# Nanobody substitutions against ClpS

The target was the bacterial ATP-dependent Clp protease adaptor ClpS.

Target sequence: MSTQTQEVLELEVVETLEKNIVVFNDEVNTFDHVIDTFVSILKHSEHQAEQCAWIIHTKGKCKVKNGTYEDLEPLCTAILDSGINAEIQ

Starting nanobody, numbered sequentially rather than by an antibody scheme: QVQLVESGGSLVQPGGSLRLSCAASGRTLSDYIVGWFRQAPGKEREFVAAILVRGGFTNYADSAKGRFTLSRDNTKNTVYLQMNSLKPDDTAVYYCAAEKPSLYVPKPESYDYWGQGTQVTVSS

Co-folded model of the target and the binder:
Amino acid sequence: MSTQTQEVLELEVVETLEKNIVVFNDEVNTFDHVIDTFVSILKHSEHQAEQCAWIIHTKGKCKVKNGTYEDLEPLCTAILDSGINAEIQ
Amino acid sequence: QVQLVESGGSLVQPGGSLRLSCAASGRTLSDYIVGWFRQAPGKEREFVAAILVRGGFTNYADSAKGRFTLSRDNTKNTVYLQMNSLKPDDTAVYYCAAEKPSLYVPKPESYDYWGQGTQVTVSS
């Protein structure tokens, strides 16, 4: 059994099981709106949501939720409907 | 209606330390991002460091990382900039500023309130 075969299988499992919602910075949204959105839609604690908002502010983007595409799609859509730039990666 | 007053600037030798204070009146800083900026003669004002006061999260410019540390004392409505291992290149007027948190990339233009500045001079 080669090391390359094992690594390929592990990557495939991660790709099929784990996707991420990534949220991007913008010039419109306040921290309060973003925090409230992450708490209500993603079930973040206020502290977790505040940390994510800070990362978006300082680094331009943040991974805010992991899961399968099926679990993430309705959440990402709700975030987009709230006026926040997001995508599943 | 936030008034910001910096203090702690002085003349120090290279390798020395200073602690700058940014005290606020009017409103609590806990709802703000507080940033430190500096401007040396003949140069543009540059970002040094910022703190999201409520959560305590910090961000530092490359020139400040490892040497400068932000902290806060909410009971005194004050943010501190501890500056260690000072170099002649750190000579500047240091300004504190406050802005409401937003998803904007940090820029001097986003800060609504500014102090008058405190002079830091690093010279032998």
């Amino acid at each position: 059994m080669s090391t390359q075969t094992q690594e390929v299988l592990e990557l495939e499992v991660v790709e099929t099981l784990e996707k991420n919602i990534v949220v991007f910075n913008d010039e419109v949204n306040t921290f309060d709106h973003v925090i409230d959105t992450f708490v209500s839609i993603l079930k973040h604690s206020e502290h977790q949501a505040e940390q994510c908002a800070w990362i978006i502010h300082t680094k331009g983007k943040c991974k805010v939720k992991n899961g399968t595409y099926e679990d993430l799609e309705p959440l990402c859509t709700a975030i987009l409907d709230s006026g926040i730039n997001a995508e599943i990666q | 209606q936030v008034q910001l007053v910096e203090s702690g600037g002085s003349l120090v030798q290279p390798g020395g330390s200073l602690r700058l204070s940014c005290a606020a009146s009017g409103r609590t800083l806990s709802d703000y991002i507080v940033g430190w900026f500096r401007q040396a003669p003949g140069k543009e004002r540059e970002f040094v460091a910022a703190i999201l006061v409520r959560g305590g999260f910090t961000n530092y410019a490359d020139s400040a990382k490892g040497r400068f540390t932000l902290s806060r004392d909410n009971t005194k409505n004050t943010v501190y900039l501890q500056m260690n291992s000072l170099k002649p290149d750190d000579t500047a007027v240091y300004y504190c500023a406050a802005e409401k948190p937003s998803l904007y990339v940090p820029k001097p233009e986003s800060y609504d309130y500014w102090g008058q500045g405190t002079q830091v001079t690093v010279s032998s």

Every structure here was modelled, and every binding outcome is a prediction drawn from those models, not a measurement.

## CDR3 and CDR2

The first mutant changed the binder's CDR3: V to K at position 105 and P to A at position 108. V105 had grazed target N25 and H57, while P108 had no lasting contact. Computed binding went up, and this mutant became the template. Neither new residue added a contact, although the backbone of binder G55 gained a hydrogen bond to target E50. The local contacts did not explain the gain.

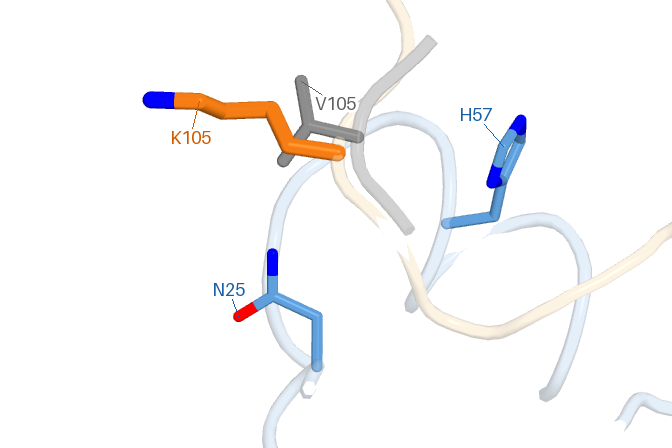
V to K at position 105 near target N25 and H57, with the old side chain gray, the new one orange and target residues blue. Only one of the repeated predictions is pictured each time, with dashes for its possible hydrogen bonds; the text counts only contacts that most of the models share.

The next mutant combined L to I at position 52 and G to L at position 55, in CDR2, with E to P at position 99, in CDR3. L52 had rested against target F31, E50 and W54, G55 had bonded to E50, and E99 had brushed H57. Computed binding went down sharply. No reliable pose emerged, and the three effects could not be separated.

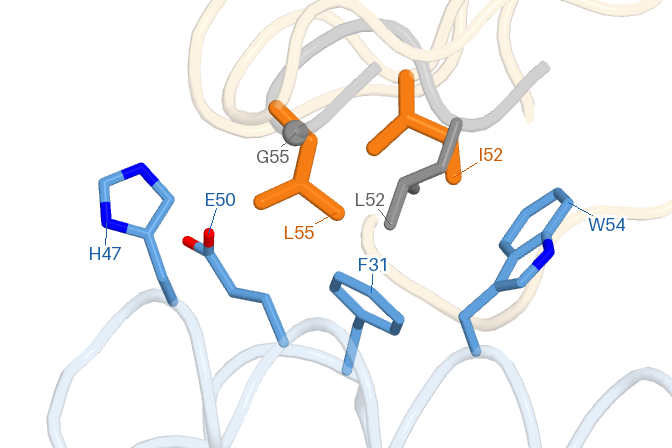
L to I at position 52 and G to L at position 55, with target F31, H47, E50 and W54.

T to I at position 58, in CDR2, came with L to D at position 103 and Y to R at position 104, in CDR3. Binder T58 had made a backbone hydrogen bond to target W54. L103 had nestled among target N25, D26, N29, F31, V34 and I56, bonding backbone to backbone with N29. Y104 had lain against target E27, its backbone bonded to D26 and H57. Computed binding went down. D103 held no stable contact, I58 only skimmed target W54, and R104 bonded to the backbone of target E27. A charge in leucine's partly hydrophobic pocket was a plausible cause, though not tested alone.

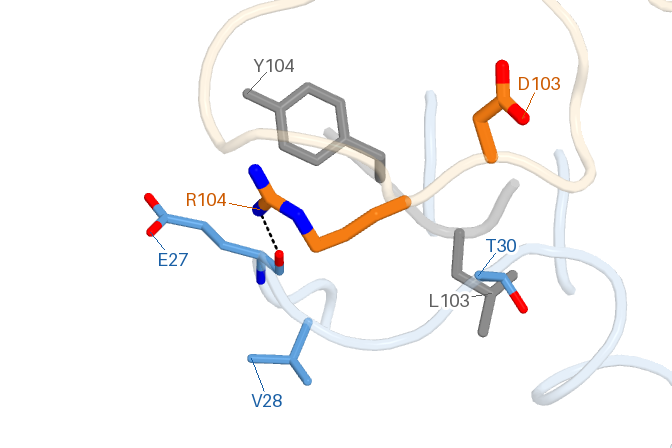
L to D at position 103 and Y to R at position 104, with the old binder laid onto the new pose near target E27, V28 and T30.

## CDR1 against target W54 and H57

I to V at position 33 shortened a side chain that had touched target W54 and H57. Computed binding went down. V33 reached only W54, and a new contact between binder L103 and target A53 apparently did not compensate.

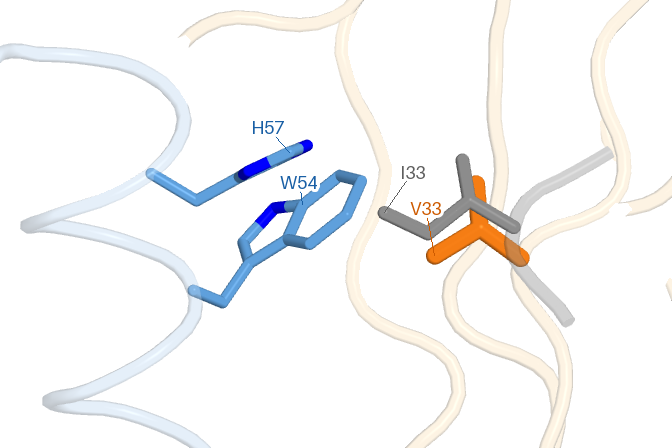
I to V at position 33, with target W54 and H57.

I to T at position 33 put a small polar residue against the same pair. Again computed binding went down. T33 also missed target H57, and binder L103 lost contact with target F31. Together, the two mutants suggested that isoleucine's length was needed to span W54 and H57.

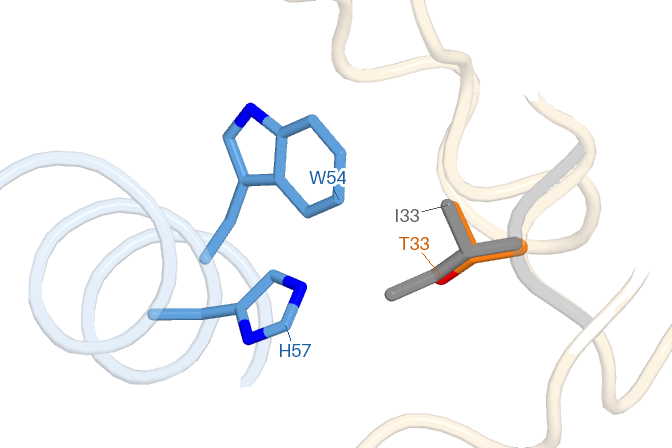
I to T at position 33, with target W54 and H57.

## The pocket around binder L103 and the neighbouring helix

L to F at position 103 was paired with K to D at position 105. L103 had filled its pocket, while K105 had only brushed target N25 and H57. The pair sent computed binding down. F103 kept leucine's contacts, D105 hydrogen-bonded to target N25, and binder P106 reached target T58, but binder P101 lost its backbone bond to target F31. The larger ring or the reversed charge may have shifted the loop.

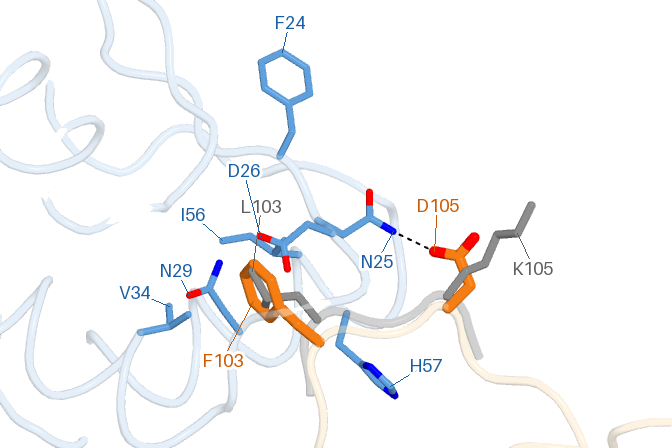
L to F at position 103 and K to D at position 105, with target F24, N25, D26, N29, V34, I56 and H57.

A CDR2 mutant carried R to W at position 54, T to I at position 58 and N to S at position 59. In the template, R54 formed salt bridges with target D32 and E50, the backbone at 58 bonded to target W54, and N59 leaned on target W54 and T58. Computed binding went far down, and the binder could not be placed with confidence. Removing a positive charge from beside two acidic residues may have contributed.

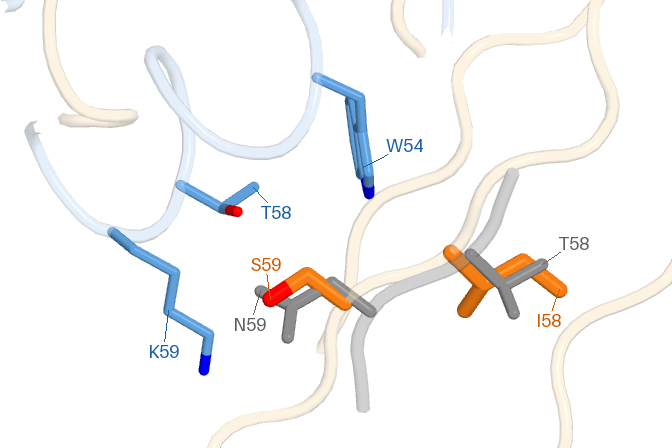
N to S at position 59 and T to I at position 58, with target W54, T58 and K59.

L to P at position 103 and P to D at position 106 replaced the pocket leucine and a proline that had rested on target H57. Computed binding went down steeply. D106 hydrogen-bonded to H57, but P103 no longer reached target F31, V34 or I56. The loop also lost its backbone bonds to target D26, N29 and F31. Proline, short and lacking a backbone NH, was the likelier culprit.

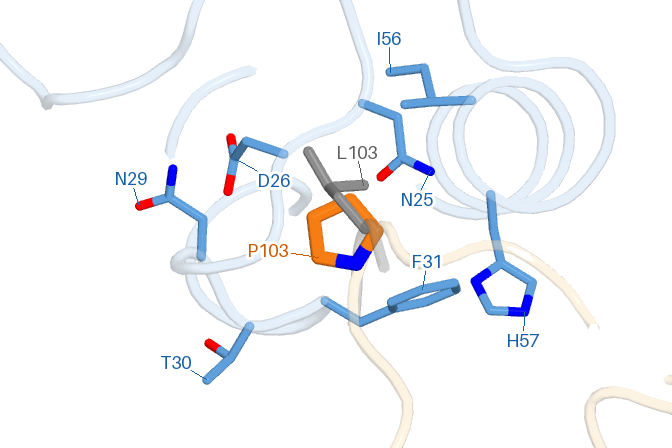
L to P at position 103, with target N25, D26, N29, T30, F31, I56 and H57.

L to I at position 52 was then tried alone, where leucine had touched target F31, E50 and W54. Computed binding went down. I52 had the same partners, so the contacts gave no explanation; branching nearer the backbone may have fitted less well.

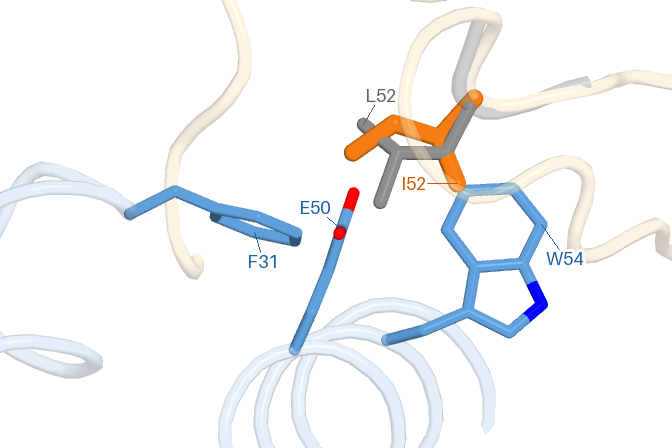
L to I at position 52, with target F31, E50 and W54.

Another mutant joined L to D at position 52, G to L at position 55 and P to K at position 101. L52 and P101 had both pressed against target F31, and the G55 backbone had bonded to target E50. Computed binding went down a long way, leaving no trustworthy pose. Placing charges beside the aromatic F31 was probably costly, though no substitution was isolated.

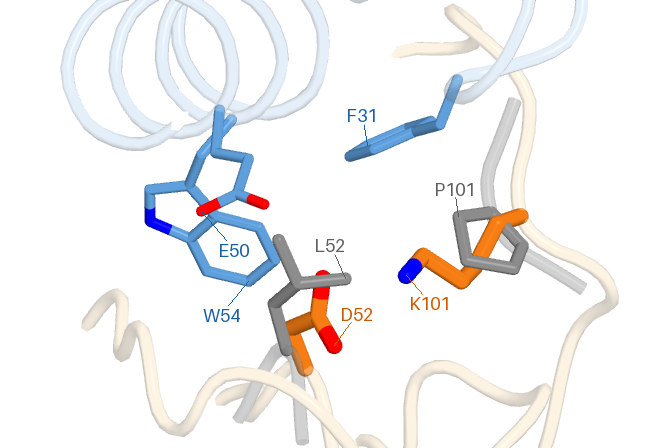
L to D at position 52 and P to K at position 101, with target F31, E50 and W54.

## CDR3 beside target D26 and E27

Y to Q at position 104 replaced the ring lying against target E27. Computed binding went up markedly, and this mutant became the template. Q104 kept that contact and the backbone bonds to target D26 and H57. Elsewhere, binder R54 lost its salt bridge to target D32, and binder G55 its bond to target E50. The contacts did not account for the gain, but a flexible polar side chain may have suited this acidic loop better.

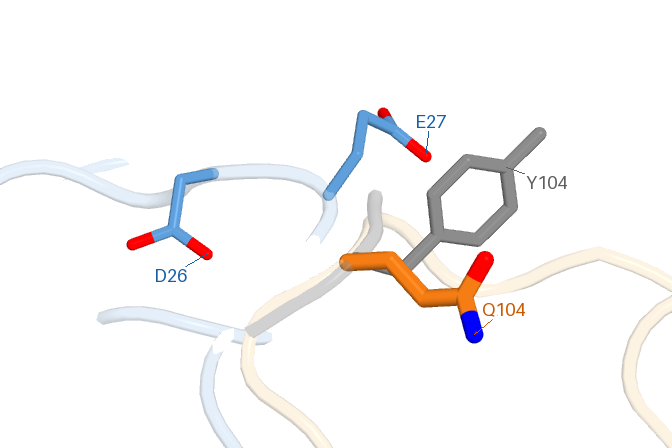
Y to Q at position 104, with target D26 and E27.

## Along the target helix from H47 to T58

F to H at position 57 altered a CDR2 ring that had covered target H47, E50, Q51 and W54. Computed binding held about level, so the template stayed. The new histidine lost H47 but hydrogen-bonded to E50, while binder R54 regained target D32 and binder K105 settled against target N25. Gains and losses seemed to cancel.

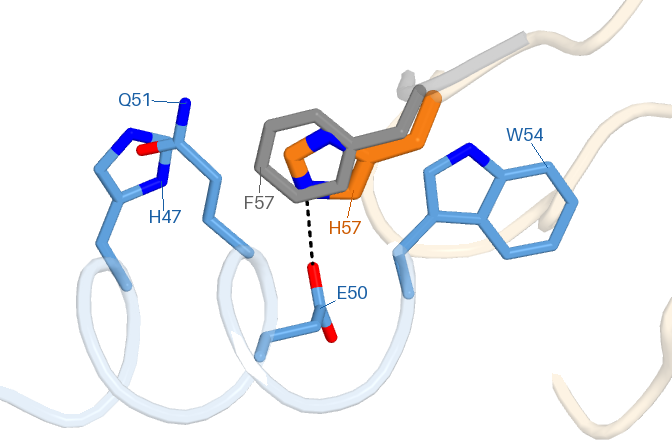
F to H at binder position 57, with target H47, E50, Q51 and W54.

G to I at position 55 came with P to M at position 101. G55 had grazed target H47 and E50, and P101 had both touched target F31 and bonded to its backbone. Computed binding went down sharply. M101 kept both interactions, I55 met target E50 as binder L52 lost it, and binder R54 regained target D32. These small shifts left the drop unexplained, although losing proline's rigidity may have loosened CDR3.

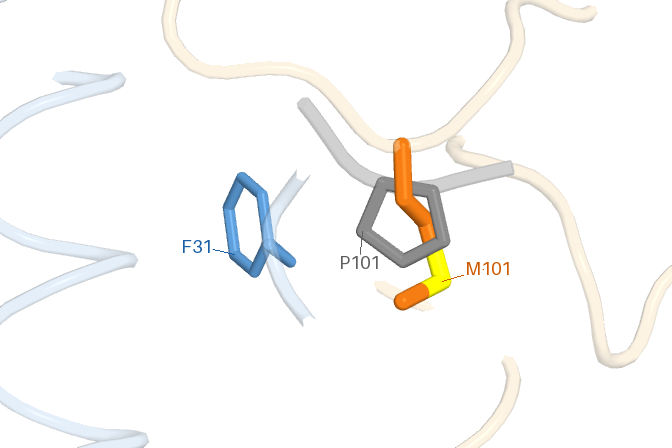
P to M at position 101, with target F31.

G to K at position 55 changed only that lightly engaged glycine. Computed binding was essentially unchanged, and the substitution was not kept. K55 lay against target E50 without forming a salt bridge, suggesting room for a side chain but little reward for positive charge.

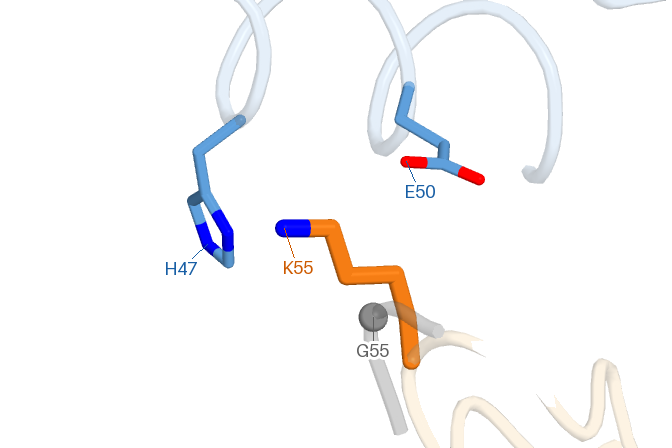
G to K at position 55, with target H47 and E50.

G to L at position 55 was next combined with E to R at position 99 and P to D at position 106. G55 had skimmed target H47 and E50, E99 had no persistent contact in this template, and P106 had rested on target H57. Computed binding went up, and all three entered the template. L55 lay against target E50, R99 brushed H57, and D106 hydrogen-bonded to H57. Binder Q104 gained a hydrogen bond to target E27, while binder L52 and F57 lost target E50 and H47, respectively. The new polar bonds may have helped, but no single substitution could be credited. L55 and D106 had both appeared in poorer mutants, so their company evidently mattered.

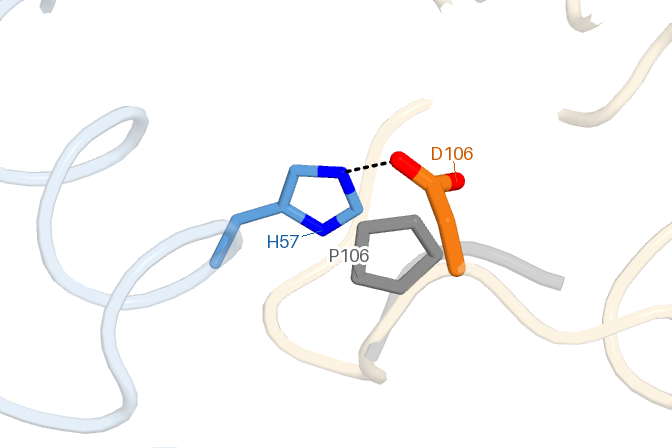
P to D at position 106, with target H57.

N to L at position 59 was paired with D to Y at position 106. N59 had touched target T58, and D106 had bonded to target H57. Computed binding went far down, with no dependable pose. A bulky tyrosine may have crowded H57, or leucine may have suited the polar site poorly.

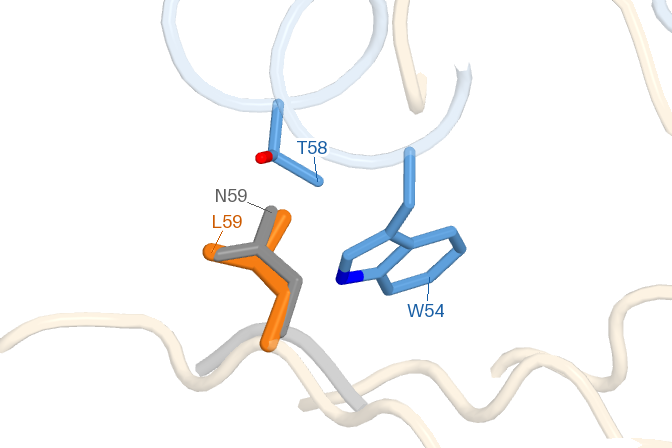
N to L at position 59, with target W54 and T58.

## The whole interface

The best design carried G to L at position 55, E to R at 99, Y to Q at 104, V to K at 105, P to D at 106 and P to A at 108. Its computed binding was far above the starting nanobody's, and its interface was confidently modelled.

Final sequence: QVQLVESGGSLVQPGGSLRLSCAASGRTLSDYIVGWFRQAPGKEREFVAAILVRLGFTNYADSAKGRFTLSRDNTKNTVYLQMNSLKPDDTAVYYCAARKPSLQKDKAESYDYWGQGTQVTVSS

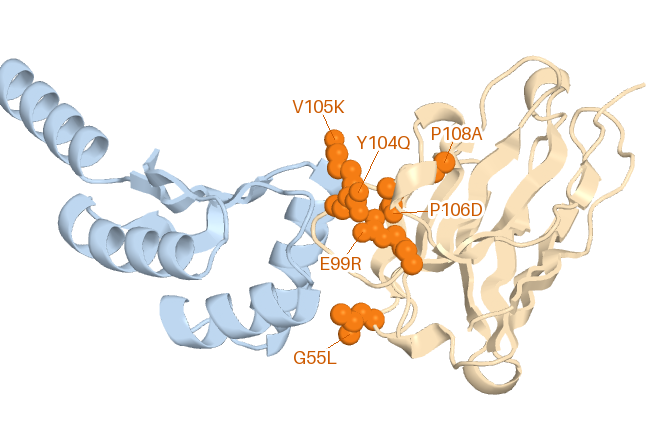
The final complex, with the target pale blue, the binder pale orange and side chains that differ from the start as orange spheres.

The predictions favored a binder with closely fitted hydrophobic anchors: L103 in the pocket lined by target F31, V34 and I56, I33 across target W54 and H57, and L52 against target F31 and W54. They also favored keeping P101 and the CDR3 backbone bonds to target D26, N29, F31 and H57.

Around that core, they favored polar partners. Glutamine at 104 beside target E27 had the clearest support, while the evidence for R54 at target E50 and D106 at target H57 came only from combined substitutions. Binder position 57 accepted F or H, and position 55 accepted G, K or, in one combination, L.

The models argued against shortening I33 or swapping L52 for isoleucine. With less certainty, they also disfavored charges at 52, 101 or 103, proline or phenylalanine at 103, tyrosine at 106, and replacing N59.